The binder covered a surface formed by two helices and the C-terminal tail of its target, a crAss001_48 related protein from Aeromonas salmonicida. Small and nonpolar side chains lay along this surface, interspersed with polar and charged ones.

Target sequence: MSDQHIERMRKEHAELCDRLSKLNAFITTDTFGNLAIDEQNRMKRQLVAMREYADMLEARLAAVEEFRAA

Starting binder, an 84-residue minibinder: MAERFLDLSRYAKTEQAKDIFRYIAERLRRSSYRNADEVREIMLEALGEFARENGISENHPDYLYVYWLQRLFYRIAQRYYRRQ

Folding the sequences together gives this model.
């Protein structure tokens, strides 16, 4: 089947993880703490949503990737 | 196992994240393991060691990136050891 499709999904997951990591790090900064409280809450909820999406991509990747080549 | 794990580093954006992947891969190369849970334990122990030795908090983006990618690897290892 399509190794190209699997690779695109792997790249999408890696890019999401990069964004997740940066958002989580930003939330720990003074700049974040100076934002309006409603914006702080929205960004924390955004982080939760991104975590859920990453969980689903992980499950999809695991279902299509096999370790037989290792 | 180690080389497959190290392959995950190709999309990492920082040299520190790539260094962490290399550190974990080396630990896997010199370890014995019988199932996916043992692989995960080795990866997480190595990640924690690197972080402590380099002053990296668990909220640091490089730590978190590798943590997320080791979760993917753990799921792949679970399928390998379960044998479909």

The binder's fourth helix made most of the contacts, lying across the target from Thr28, past His13 and Glu58, to Phe67 in the tail. A script chose the edits, and each mutant was compared with the parent, the best design up to that point. All structures and binding effects here were computed and would need confirming by experiment.

## Mutant 1: Leu69→Tyr

In the calculations, Leu69→Tyr appeared to boost binding. On the binder's fourth helix, leucine had rested against the target's His13 and Cys17; tyrosine kept both and also reached Ala14, suggesting that a broad ring covered this patch better. Elsewhere, the binder gained contacts with the target's Asp18, Ala62 and Glu65 and lost some with Phe67. This mutant became the parent.

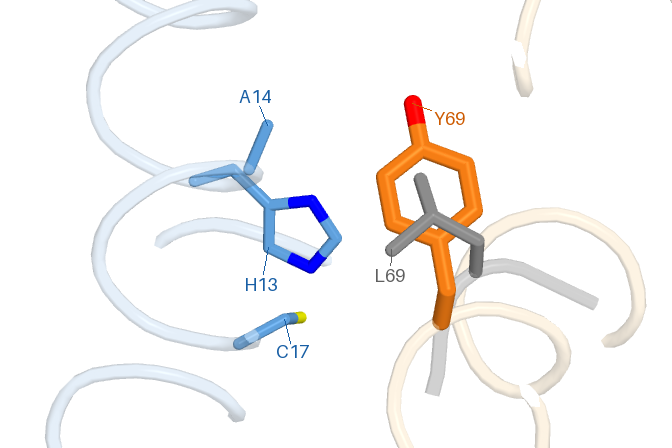
Leu69→Tyr beside the target's His13, Ala14 and Cys17, with the old side chain gray, the new one orange and target residues blue. In every panel, a dashed line is a polar contact in that particular model; a bond that most other predictions lack is treated as absent in the text.

## Mutant 2: Asp7→Glu and Arg82→Ala

Together, Asp7→Glu and Arg82→Ala were predicted to be beneficial. Neither position, in the first and fourth helices respectively, touched the target steadily in parent or mutant. The binder's Met1 and Phe73 regained the target's Phe67, and its Arg4 hydrogen-bonded to the backbone of Glu66. Neither edit could be credited alone, and both were carried forward.

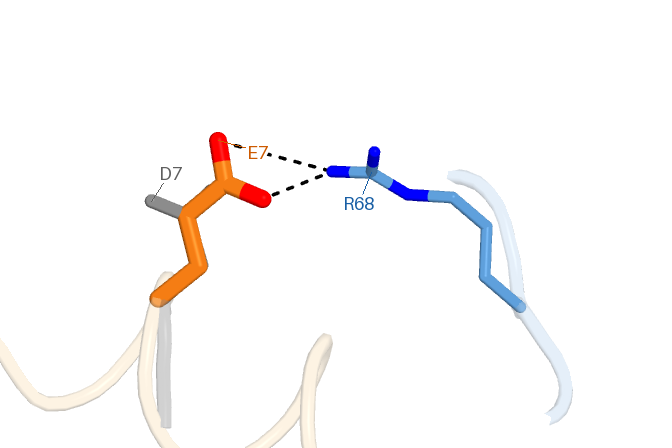
Asp7→Glu, shown with the target's Arg68.

## Mutant 3: Glu45→Arg and Leu64→Ile

The mutant carrying Glu45→Arg and Leu64→Ile performed worse than the parent in the predictions. Position 45, in the third helix, made no lasting contact. At position 64, in the fourth, isoleucine met the same target residues as leucine: Ser21, Asn24 and Ala25. The binder's neighbouring Trp68 lost the target's Cys17, but the cost could not be assigned to either edit. Both were dropped.

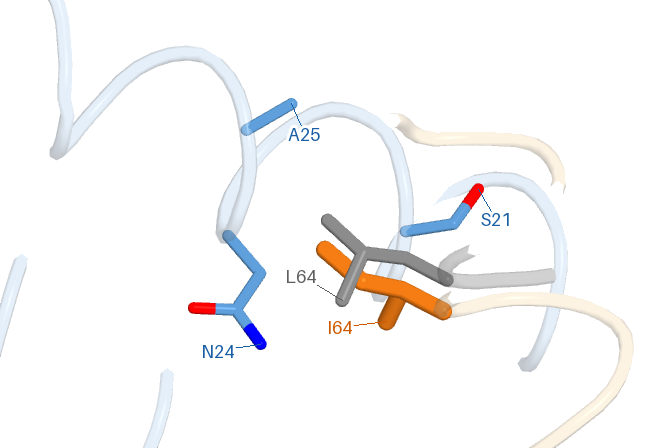
Leu64→Ile beside the target's Ser21, Asn24 and Ala25.

## Mutant 4: Arg71→Asn

When Arg71→Asn was introduced, predicted binding was essentially unchanged. This fourth-helix arginine had formed salt bridges with the target's Asp55 and Glu58, whereas the short, neutral asparagine only grazed Arg51 and Glu58. The bridges apparently added little, as often happens when water competes for the charges. The parent was retained.

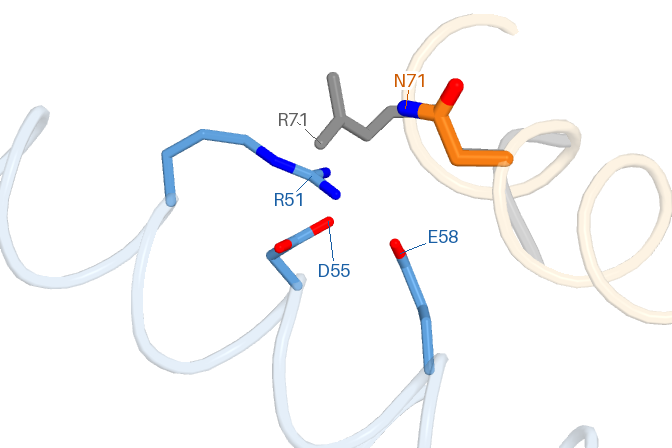
Arg71→Asn near the target's Arg51, Asp55 and Glu58.

## Mutant 5: Arg71→Lys

Arg71→Lys appeared neutral in the calculations. Lysine preserved the positive charge, yet it only brushed the target's Glu58 and replaced neither salt bridge. As with asparagine, the result suggested that pairing with this acidic patch was dispensable. Arginine stayed.

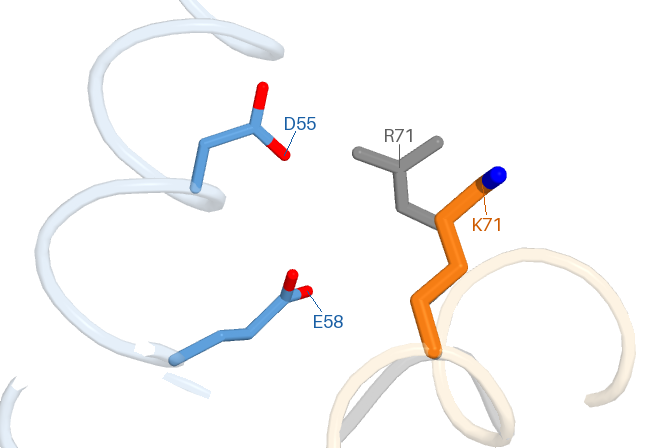
Arg71→Lys near the target's Asp55 and Glu58.

## Mutant 6: Trp68→Phe

For predicted binding, Trp68→Phe was neutral. In the fourth helix, tryptophan had lain against the target's Cys17, Leu20 and Arg51. Phenylalanine kept Cys17 and Leu20 and exchanged Arg51 for Ser21 and Asn24, so a smaller aromatic ring seemed to serve about as well. The edit was not kept.

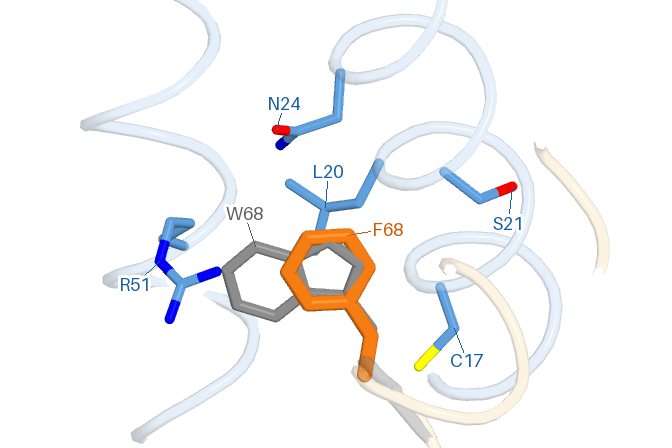
Trp68→Phe among the target's Cys17, Leu20, Ser21, Asn24 and Arg51.

## Mutant 7: Glu26→Asp and Arg79→His

With Glu26→Asp and Arg79→His, the mutant was computed to perform on par with the parent. Position 26, in the second helix, had no steady contact either way. Late in the fourth helix, histidine still covered the target's Ala62 and Ala63 but lacked arginine's hydrogen bond to the Ala62 backbone, which therefore seemed nonessential. Neither edit was adopted.

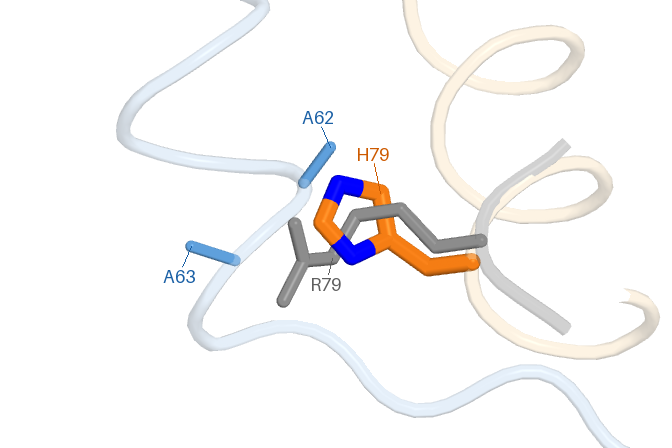
Arg79→His beside the target's Ala62 and Ala63.

## Mutant 8: Phe73→Val

Introducing Phe73→Val left modelled binding much as it was. The smaller valine gave up this fourth-helix position's contact with the target's Phe67. Meanwhile, the binder's Arg75 and Tyr80 picked up the target's Ala62 and Ala69, respectively, which may have compensated. The parent stood.

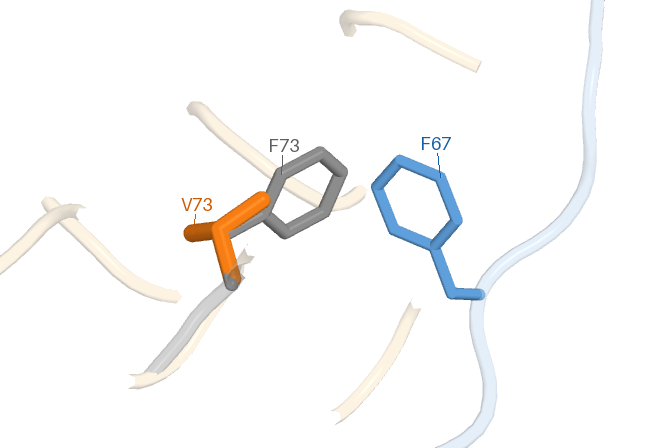
Phe73→Val near the target's Phe67.

## Mutant 9: Leu72→Gly

In the calculations, Leu72→Gly appeared to compromise binding severely. From the middle of the fourth helix, leucine had nestled among the target's His13, Glu58 and Leu61, spanning both target helices. Glycine hardly reached His13 and Glu58 and lost Leu61. It probably left a gap and may also have loosened the binder's helix. A new salt bridge from the binder's Arg75 to Glu58 did not make up for it, and leucine stayed.

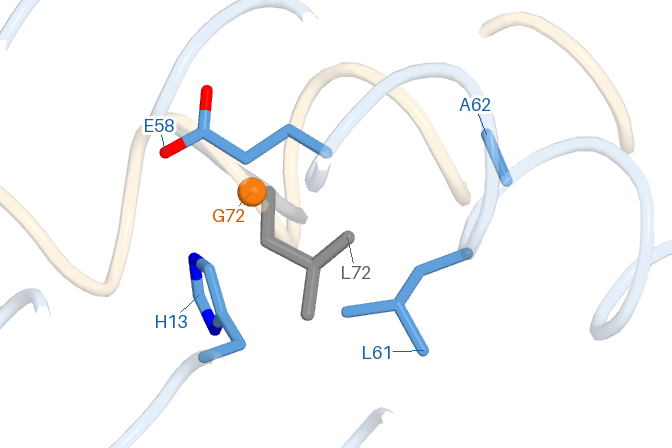
Leu72→Gly facing the target's His13, Glu58, Leu61 and Ala62.

## Mutant 10: Arg40→Tyr

Arg40→Tyr was predicted to be beneficial for binding. Neither side chain at this third-helix position touched the target steadily, so any effect was presumably indirect. The binder's Tyr69 sat against the target's Ala14, while its Trp68 lost Cys17 and its Arg71 lost its salt bridges. These shifts did not readily explain the gain. The mutant became the new parent.

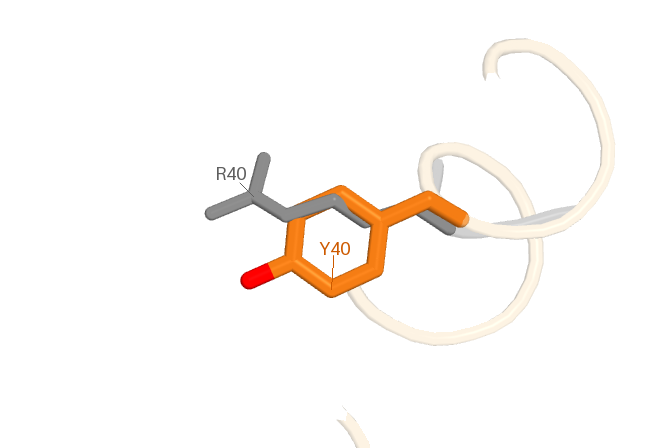
Arg40→Tyr, with no target residue close enough to be drawn.

## Mutant 11: Leu64→Ile and Arg79→His

The mutant combining Leu64→Ile and Arg79→His was computed to perform far worse than the parent. Both positions kept their packing partners, although histidine again lacked the bond to the target's Ala62 backbone. The binder's Trp68 lost a hydrogen bond to the target's Asn24, and its Tyr69 lost Ala14 and Cys17. Since histidine had been tolerated earlier, suspicion fell on isoleucine. Both edits were discarded.

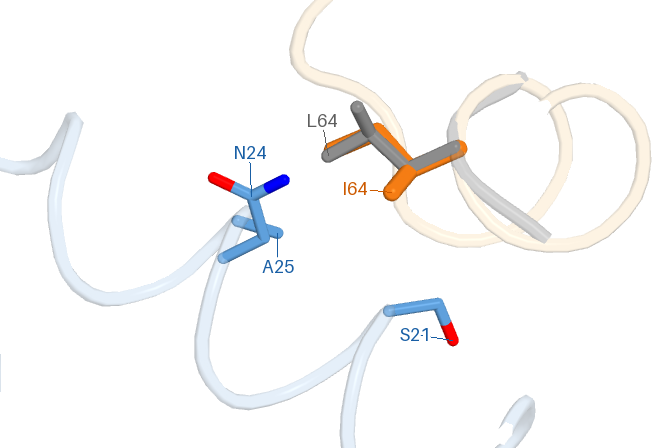
Leu64→Ile against the target's Ser21, Asn24 and Ala25.

## Mutant 12: Ile20→Met

When Ile20→Met was introduced, predicted binding hardly changed. This second-helix position made no lasting target contact with either hydrophobic side chain. The binder's Ile76 slipped off the target's Phe67 without evident cost, and the parent was retained.

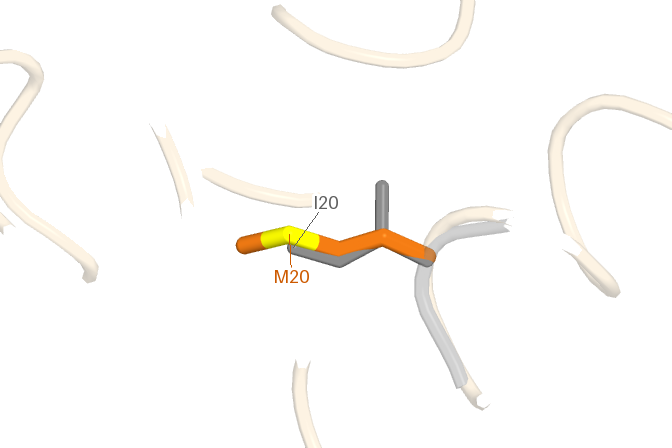
Ile20→Met, with no target residue near enough to show.

## Mutant 13: Leu64→Arg and Leu72→Arg

In the calculations, Leu64→Arg with Leu72→Arg appeared to compromise binding severely. The mutant could not be placed reliably on the target, so its contacts were unknown. Long, charged side chains probably fitted poorly where the leucines had sat against the target's Ala25 and Leu61, respectively, although the two effects could not be separated. Neither edit was kept.

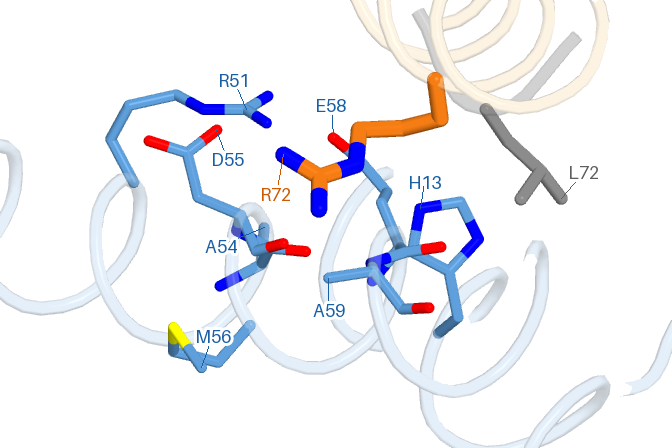
Leu72→Arg, laid onto the parent's pose, near the target's His13, Arg51, Asp55 and Glu58.

## Mutant 14: Leu64→Ile

On its own, Leu64→Ile was predicted to be strongly detrimental. Isoleucine still met the target's Ser21, Asn24 and Ala25, but the binder's Trp68 lost its hydrogen bond to Asn24. Isoleucine matches leucine in size but branches closer to the backbone, which is less comfortable in a helix and may have altered the fit. This edit was sufficient for a large predicted loss, and it was rejected.

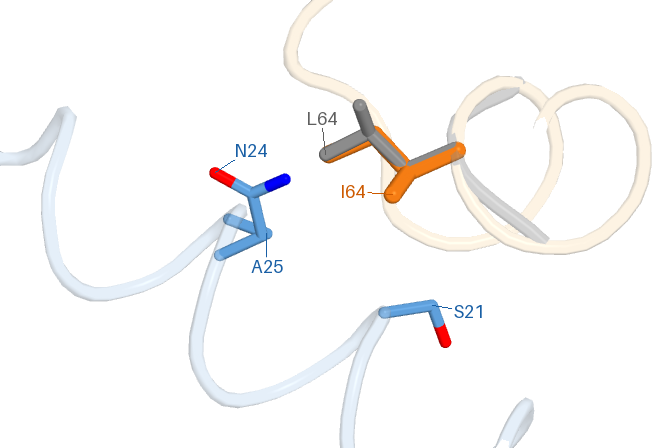
Leu64→Ile facing the target's Ser21, Asn24 and Ala25.

## Mutant 15: Leu64→Phe

The Leu64→Phe mutant performed worse than the parent in the predictions, though by less than the isoleucine mutant. The ring touched the target's Ser21, Asn24 and Ala25, as leucine had, and the binder's Trp68 again lost its bond to Asn24. The site seemed to select for shape as well as hydrophobicity. Leucine stayed.

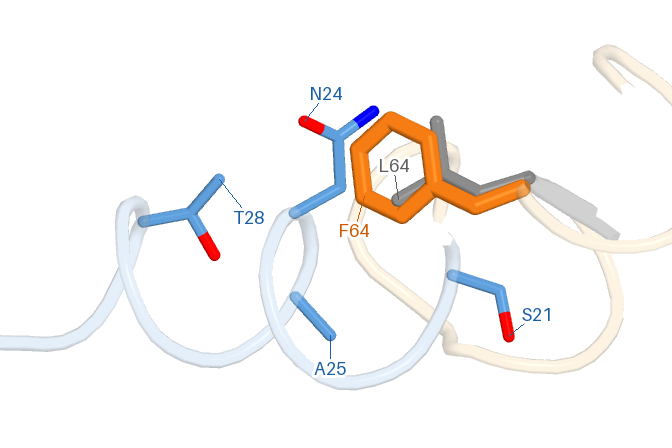
Leu64→Phe beside the target's Ser21, Asn24, Ala25 and Thr28.

## Mutant 16: Ile20→Met and Leu64→Ile

When Ile20→Met and Leu64→Ile were introduced together, predicted binding was greatly weakened. Methionine made no steady contact, and isoleucine kept leucine's partners. The binder's Trp68 lost its bond to the target's Asn24, and its Tyr69 lost Ala14 and Cys17. Given the single mutants, Leu64→Ile was the likely cause. The pair was dropped.

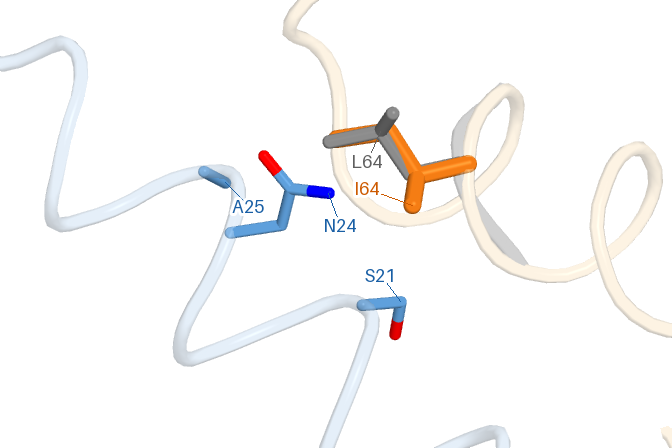
Leu64→Ile next to the target's Ser21, Asn24 and Ala25.

## Mutant 17: Tyr69→Pro

Tyr69→Pro appeared in the calculations to damage binding badly. Tyrosine had covered the target's His13, Ala14 and Cys17, whereas proline only skimmed His13 and Cys17. Lacking a backbone amide hydrogen, proline may also have distorted the helix, and the binder's adjacent Trp68 lost its bond to the target's Asn24. Tyrosine was retained.

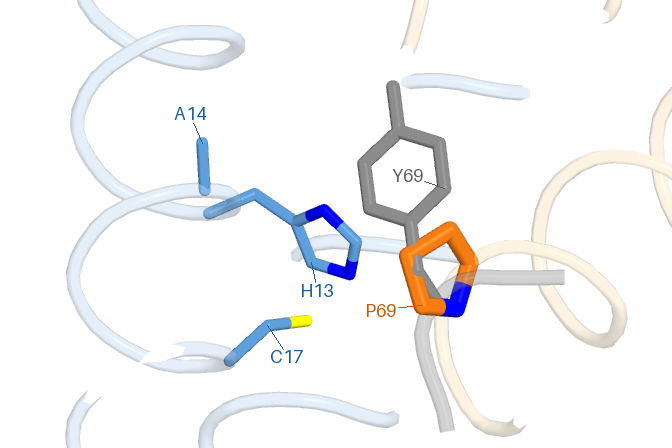
Tyr69→Pro facing the target's His13, Ala14 and Cys17.

## Mutant 18: Tyr65→Thr

For predicted binding, Tyr65→Thr was strongly detrimental. This fourth-helix tyrosine had lain over the target's Cys17 and Asp18. No trustworthy arrangement of the complex emerged with threonine, which was plausibly too short to cover that surface and less suited to a helix. The edit was rejected.

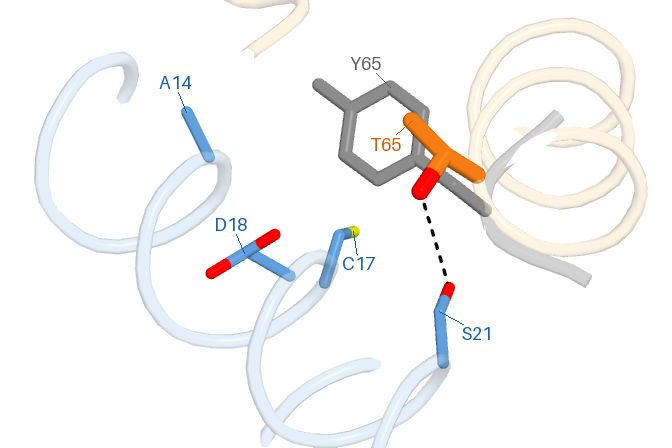
Tyr65→Thr near the target's Ala14, Cys17, Asp18 and Ser21.

## What the predictions favored

The best design was mutant 10, carrying Leu69→Tyr, Asp7→Glu, Arg82→Ala and Arg40→Tyr. It was predicted to bind far better than the start, with a confidently modelled interface.

Final binder: MAERFLELSRYAKTEQAKDIFRYIAERLRRSSYRNADEVYEIMLEALGEFARENGISENHPDYLYVYWYQRLFYRIAQRYYARQ

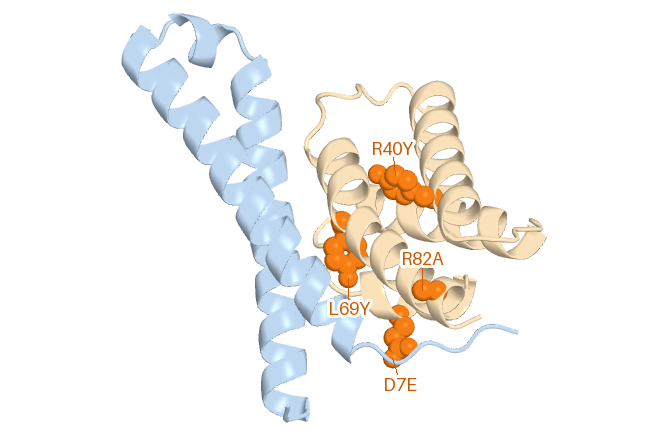
The final complex, with the target pale blue, the binder pale orange and side chains that differ from the start as orange spheres.

The predictions favored close packing along the binder's fourth helix. Leucine suited position 64, against the target's Ser21, Asn24 and Ala25, and position 72, among His13, Glu58 and Leu61. Tyrosine suited position 65, over the target's Cys17 and Asp18, and position 69, over His13, Ala14 and Cys17. Either tryptophan or phenylalanine served at position 68.

Binder positions 71, 73 and 79 tolerated change, and salt bridges to the target's Asp55 and Glu58 seemed optional. The retained edits at positions 7, 40 and 82 made no steady contact and offered no clear chemical rule.

The changes to avoid, by these predictions, were isoleucine or phenylalanine at binder position 64, arginines at 64 and 72 together, and threonine at 65, proline at 69 or glycine at 72, each of which removed a large packing side chain and risked weakening the helix.